The target was the bacterial thiol reductase thioredoxin.

Target sequence: MFQDFDPHRPEPARESVDAMKGPAVLEFGANWCPICQGAQPLIKAALDKHPEIEHIKVEDGKGKPLGRSYKVKLWPTLIFLKDGQEVARLVRPDNGGAIAKALAEL

Starting nanobody (numbered sequentially, not by an antibody scheme): QVQLQESGGGLVAAGGSLRLSCAASGNTSSINLMGWYRQAPGKERELVASIVGDVETNYADSVKGRFTISRDNAKNTVYLAMASLKPEDTAVYYCAAATGLLFVRGGRWTFDADYWGQGTQVTVSS

Predicted complex (target, then binder):
């Protein structure tokens, strides 16, 4: 099912993300983005198999610094973090196998 | 199912320029990530530049500011414009394509290519 980005939730500071422990995935996108909408079932299905991985949905857009700090230009983009360090990224995922492969990097 | 054909290699003097092309043909619908690798004699193959869609680019530190990757989606063709060439850029350059996953290995960005081209030689004379 479609999972909403919350436009009222402030994005985390980059410093807070860099300090995180354990596996995490940042998902950058927007509710109005059709490609983001199409990817939601794939992303949900993949991450539901890994409840230990923190999944942070971040609304991106003009003036939003977290996406700029990761040089995100296309939506959705998944940033795969291990102890706050980016170890992989997947831009515009269109199949669950690609997401599963990226999760194996964690 | 996907064929990648490189062209544009050759011999060039240091400081010169070349433009490599890579045309993709066949069943290209799953190809989102394309890039250029190079392999110099006695060295491991390394990612030089990559592009997702036609906008999201990544470059090896050794080529930033000198090389530009671009993509013509209508022709399924990716380009590598190489300027200010140095003898250290001498290598076989390979086109590669995949579904869009980039990851870090040995401190460098790379991807697992699903398809490779045959390679084109670039030789930069001193």
């Amino acid at each position: 099912m479609f999972q909403d980005f919350d436009p009222h939730r402030p994005e985390p500071a980059r410093e807070s993300v860099d300090a995180m422990k354990g596996p995490a995935v940042l998902e950058f996108g927007a509710n109005w983005c059709p490609i983001c909408q199409g990817a939601q079932p794939l992303i949900k299905a993949a991450l539901d198999k890994h409840p230990e991985i923190e999944h942070i949905k971040v609304e991106d857009g003009k003036g939003k610094p977290l996406g700029r700090s990761y040089k995100v230009k296309l939506w959705p983009t998944l940033i795969f973090l291990k102890d706050g360090q980016e170890v992989a990224r997947l831009v515009r995922p269109d199949n669950g196998g690609a997401i599963a492969k990226a999760l194996a990097e964690l | 199912q996907v064929q990648l054909q490189e062209s544009g290699g050759g011999l060039v003097a240091a400081g010169g320029s070349l433009r490599l092309s890579c045309a993709a043909s066949g069943n290209t619908s799953s190809i989102n990530l394309m890039g250029w690798y190079r392999q110099a004699p006695g060295k491991e193959r390394e990612l030089v530049a990559s592009i997702v869609g036609d906008v999201e680019t990544n470059y090896a530190d050794s080529v930033k500011g000198r090389f530009t990757i671009s993509r013509d989606n209508a022709k399924n063709t990716v380009y590598l414009a190489m300027a200010s060439l140095k003898p250290e850029d001498t290598a076989v350059y390979y086109c590669a394509a995949a579904t869009g996953l980039l990851f870090v290995r040995g401190g460098r960005w790379t991807f697992d290519a699903d398809y490779w081209g045959q390679g084109t030689q670039v030789t930069v004379s001193s």

All structures here were predicted, and the binding outcomes were computed from them rather than measured.

## Variant 1

G100T and F103N, in the nanobody's CDR3, greatly reduced predicted binding. G100 had lain lightly against target R89, L90 and V91, and F103 had rested on target A88 and E105. The variant could not be placed reliably. Crowding at position 100 or loss of the aromatic ring could explain this, and the starting design was kept.

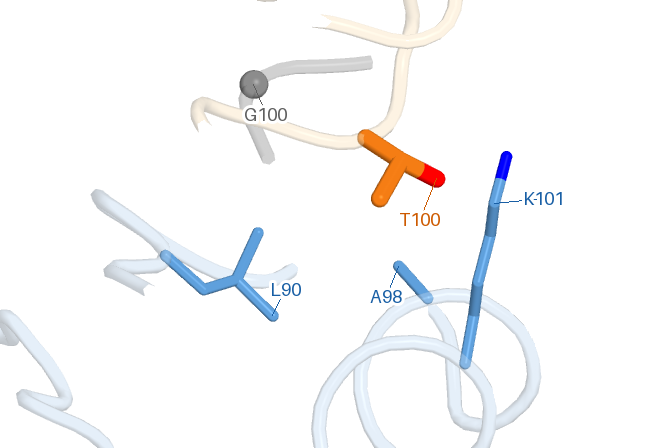
G100T overlaid on the earlier pose near target L90, A98 and K101, with the old side chain gray, the new orange and target residues blue. Only one of the repeated predictions is pictured each time, with dashes for its possible hydrogen bonds; the text follows the consensus of the predictions, so the two can differ.

## Variant 2

V55G in CDR2 with L102R in CDR3 was predicted to be damaging. Glycine gave up the contact with target L74, and V52 left target V91. R102 kept the backbone hydrogen bond to target R89 but brought two positive charges together. These costs apparently outweighed new contacts with target K73 and V91.

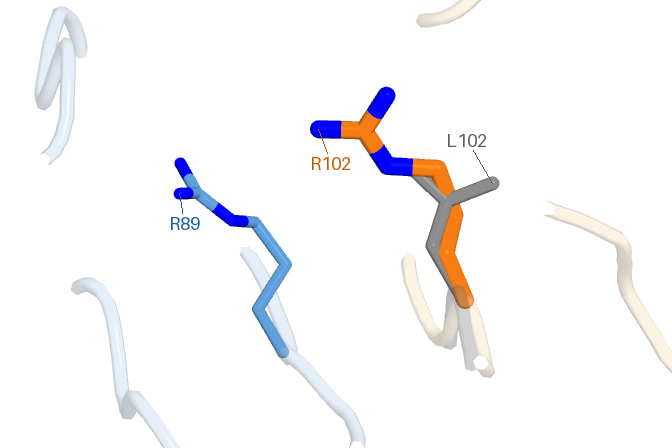
L102R beside target R89.

## Variant 3

Predicted binding improved with V52I in CDR2 and T99S in CDR3, and both were carried forward. Isoleucine kept the contact with target V91, where its extra carbon may have filled space better. S99, like the threonine before it, only grazed the target. Neither mutation was tested alone.

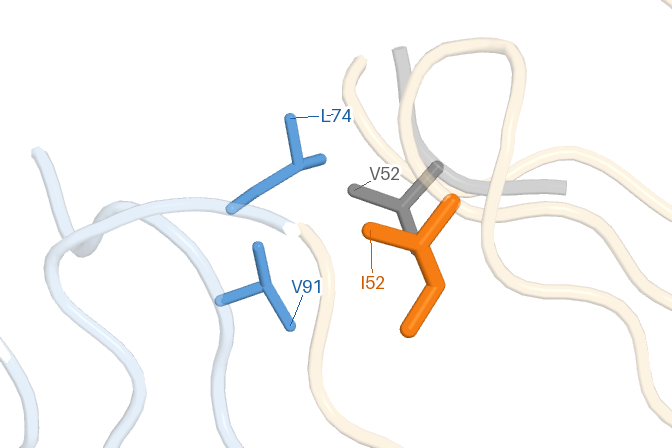
V52I with target L74 and V91.

## Variant 4

Combining S30F in CDR1 with L101F and F103Y in CDR3 reduced predicted binding relative to the best design so far. F30 found no lasting partner. F101 retained target L90, K101 and A102 and added A88, while Y103 kept phenylalanine's neighbors. The nanobody's D112, however, stopped packing against target K101, so the added bulk may have disturbed the fit along that helix.

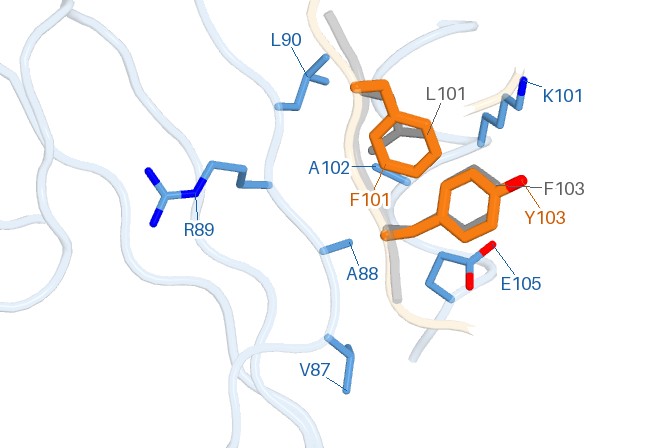
L101F and F103Y among target A88, L90, K101, A102 and E105.

## Variant 5

G53D in CDR2 with A98G in CDR3 was predicted to be advantageous, and this became the best design so far. Where glycine had merely brushed target L74, D53 formed a salt bridge with target R92. The nanobody's G100 also gained a backbone hydrogen bond to target V91. Position 98 made no stable contact before or after, so any contribution from it was probably indirect.

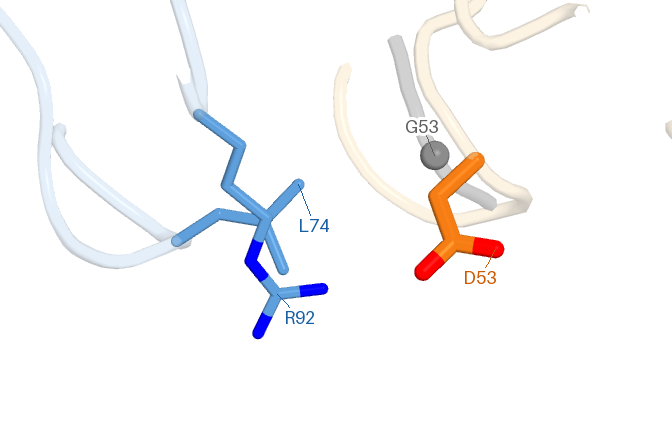
G53D with target L74 and R92.

## Variant 6

E56R in CDR2, with L102I and D112E in CDR3, sharply reduced predicted binding. E56 had formed a salt bridge with target R89; arginine paired with target E86 instead and put a like charge near R89. The bridge from D53 to target R92 also disappeared. Although E112 paired with target K101, this suggested that CDR2 needed its acids facing the two target arginines.

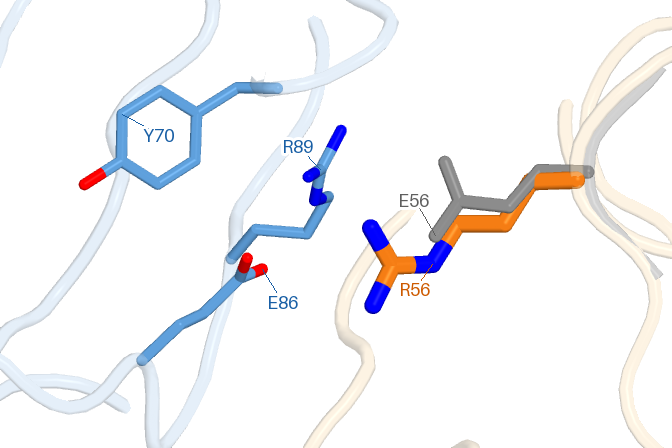
E56R near target Y70, E86 and R89, with the old binder overlaid on the new pose.

## Variant 7

The CDR3 pair G100V and D112E was predicted to be severely damaging. E112 again bridged to target K101, but both position 100 and N32 lost their hydrogen bonds to the backbone of target V91. Glycine, having no side chain, probably allowed a close approach that valine and threonine obstructed.

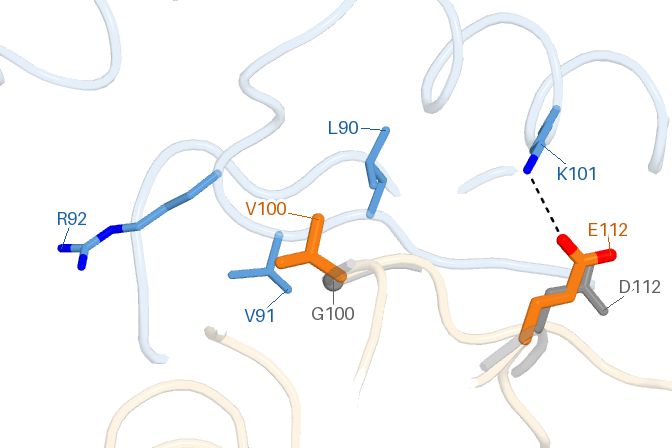
G100V and D112E with target L90, V91, R92 and K101.

## Variant 8

Predicted binding was greatly reduced by G100F, L102E and F103Y, all in CDR3. Positions 100 and 102 had bonded to the backbone of target V91 and R89, but no dependable arrangement emerged for the variant. The cause could not be isolated, although the result again fitted a need for glycine at position 100.

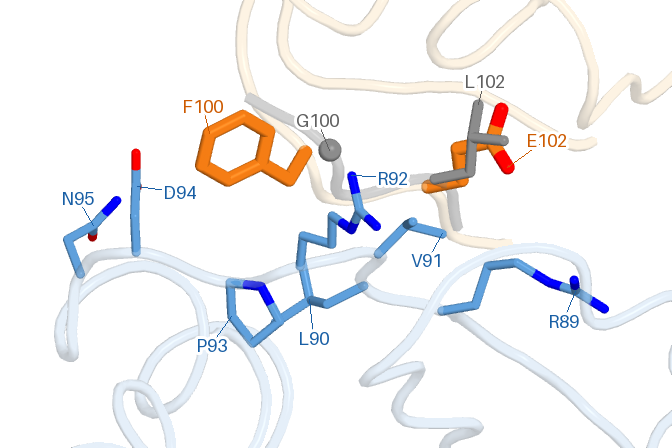
G100F and L102E beside target residues R89 through N95.

## Variant 9

N32D in CDR1, together with L102M and F103T in CDR3, reduced predicted binding. The hydrogen bond from position 32 to the backbone of target V91 was lost, plausibly because aspartate lacks asparagine's amide donor. M102 preserved its backbone bond, and T103 still met target A88 and E105, though with a smaller side chain.

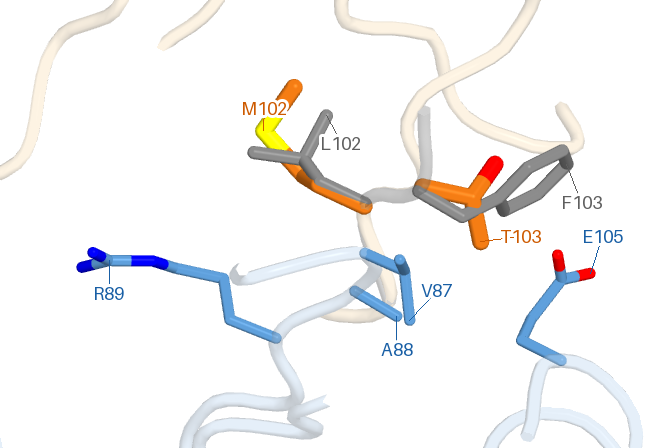
F103T and L102M with target V87, A88, R89 and E105.

## Variant 10

Together, the CDR3 mutations L101I, F103W and W109Y were predicted to be damaging. I101 exchanged target A102 for A98, and W103 reached more of the same helix. Y109, however, lost tryptophan's hold on target E86, V87 and A88. The G100 bond to target V91 and the R105 salt bridge to target E105 also vanished, suggesting that even conservative changes in shape could unsettle the loop.

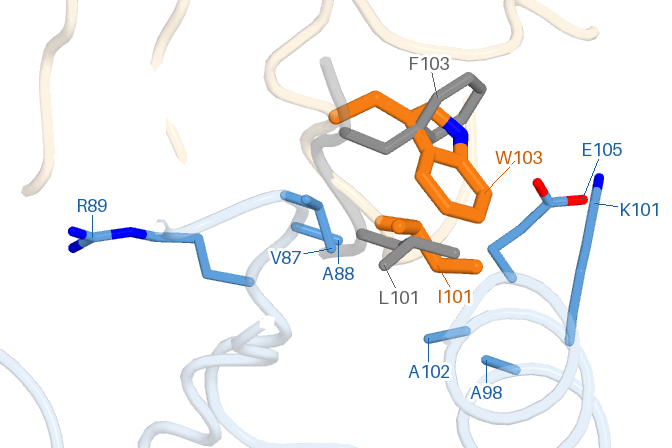
L101I and F103W among target A88, A98, K101, A102 and E105.

## Variant 11

With V55W in CDR2 and F103Y in CDR3, predicted binding was reduced. Tryptophan extended from target L74 to V72 and K73, while Y103 traded target E105 for K101. Both N32 and G100 lost their hydrogen bonds to target V91, and the broader packing apparently did not compensate.

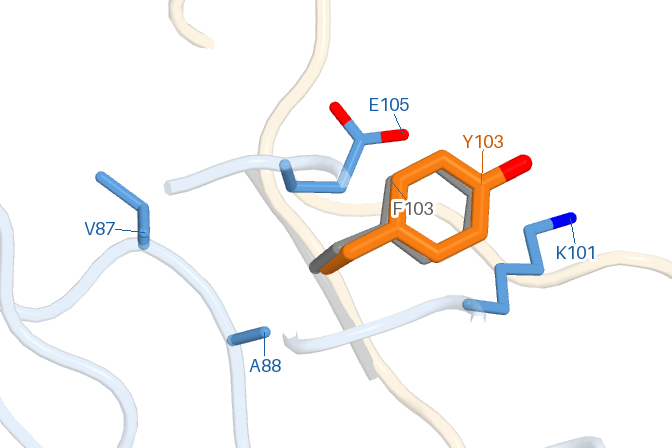
F103Y with target V87, A88, K101 and E105.

## Variant 12

N58H in CDR2, with V104L and G106D in CDR3, improved predicted binding, and all three were carried forward. L104 kept valine's backbone bond and packing with target V87, H58 came lightly against target R89, and D106 had no regular partner. Nearby, F103 shifted from target A88 to K101, and W109 from target E86 and A88 to R89. These exchanges did not clearly explain the gain.

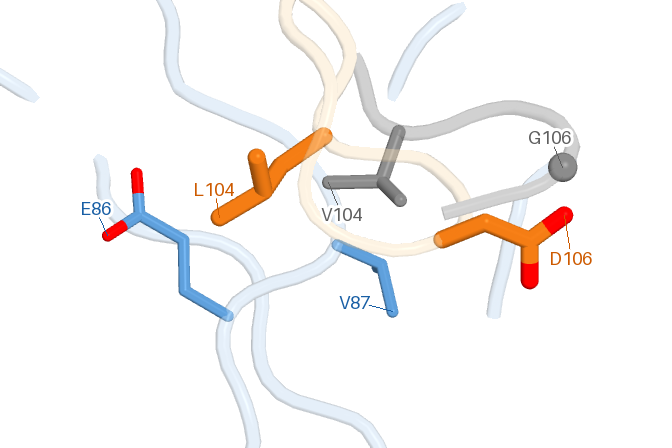
V104L and G106D with target E86 and V87.

## Variant 13

L101K and L102E in CDR3 were predicted to be highly damaging as a pair. L101 had nestled among target L90, K101 and A102, and the variant yielded no trustworthy placement. Burying a lysine in that largely nonpolar site, beside a target lysine, was a likely cost, although E102 may also have contributed.

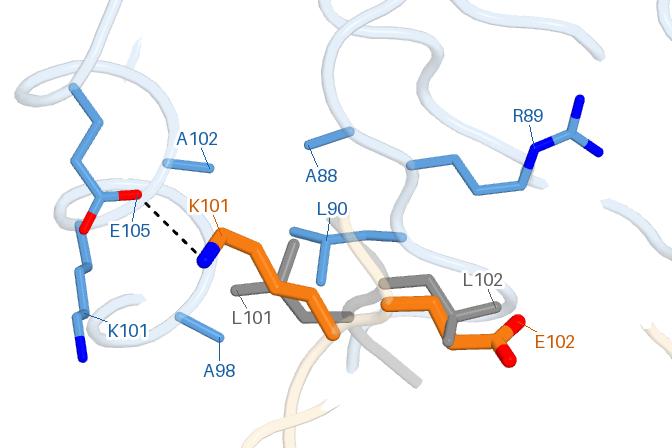
L101K and L102E among target R89, L90, K101 and A102.

## Variant 14

A large reduction in predicted binding followed E56G in CDR2 and L102F in CDR3. Glycine removed the salt bridge to target R89, although F102 kept the backbone bond to that residue. N32 switched its hydrogen bond from target V91 to R92, and L104 lost its packing against target V87. As in variant 6, losing the acid at position 56 probably mattered.

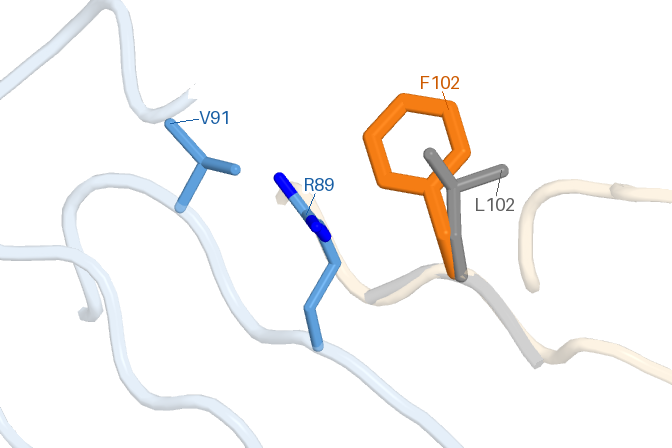
L102F with target R89 and V91.

## Variant 15

D53S in CDR2, with L101I and D112G in CDR3, was predicted to be strongly damaging. In the best design so far, D53 and D112 formed salt bridges with target R92 and K101, and neither replacement held a contact. As in variant 10, I101 moved from target A102 to A98 and G100 lost its backbone bond. Both lost charge pairing and isoleucine's branching may have contributed.

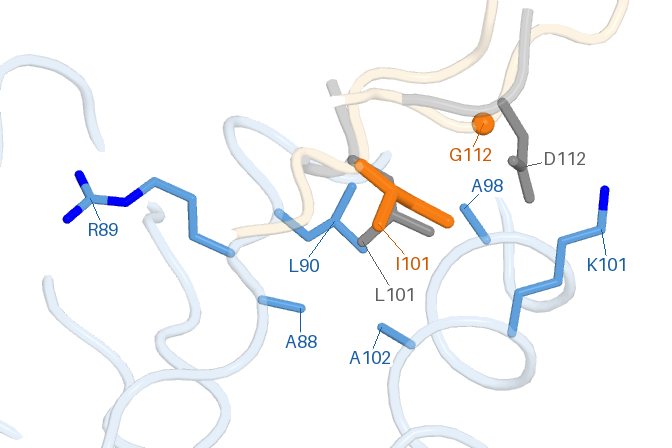
L101I and D112G near target L90, A98, K101 and A102.

## Variant 16

N32M in CDR1 and L102F in CDR3 greatly reduced predicted binding. Methionine leaned on target R92 but could not replace asparagine's hydrogen bond to target V91. F102 lay against target R89, which lost its salt bridge to E56, perhaps because the ring intruded on that pair.

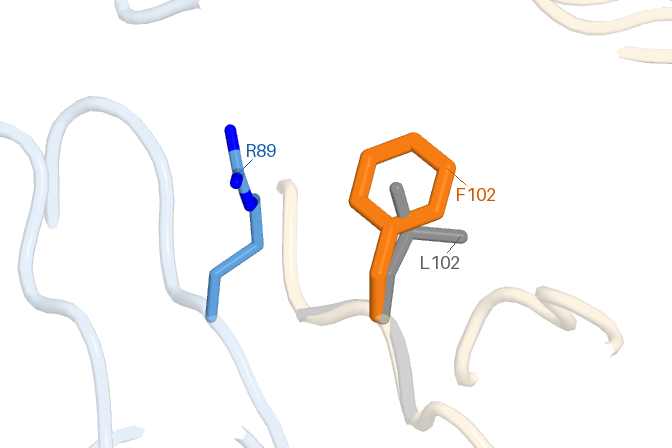
L102F beside target R89.

## What the predictions favor

Variant 12 was the best design overall, carrying V52I, G53D, N58H, A98G, T99S, V104L and G106D. Its predicted binding was greatly improved over the start, and its interface was modelled with confidence.

Final sequence: QVQLQESGGGLVAAGGSLRLSCAASGNTSSINLMGWYRQAPGKERELVASIIDDVETHYADSVKGRFTISRDNAKNTVYLAMASLKPEDTAVYYCAAGSGLLFLRDGRWTFDADYWGQGTQVTVSS

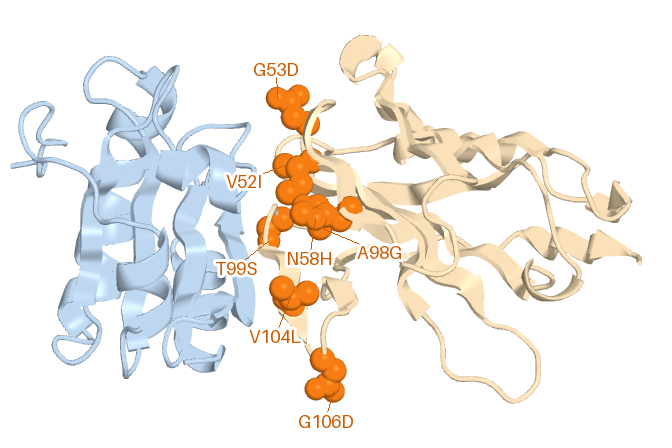
The final complex, with the target pale blue, the binder pale orange and side chains that differ from the start as orange spheres.

The predictions favor a binder whose CDR3 runs along the target strand, with backbone hydrogen bonds from positions 100, 102 and 104 to target V91, R89 and V87. Glycine appears necessary at 100, leucine suits 102 and 104, and asparagine at 32 adds a bond to the backbone of target V91.

Around this pairing, the favored nonpolar residues are I52 and V55 near target L74, L101 between the target's strand and helix, F103 against the helix, and W109 against the strand. Charges are best kept complementary, with binder D53, E56 and D112 facing target R92, R89 and K101, and binder R105 facing target E105.

The changes to avoid are a side chain at 100, a charge at 101 or 102, loss of the amide at 32, and removal or reversal of the acids. Larger rings at 55, 101 and 103 reached new target residues, yet those variants had reduced predicted binding. Because every variant combined mutations, each of these preferences remains an inference.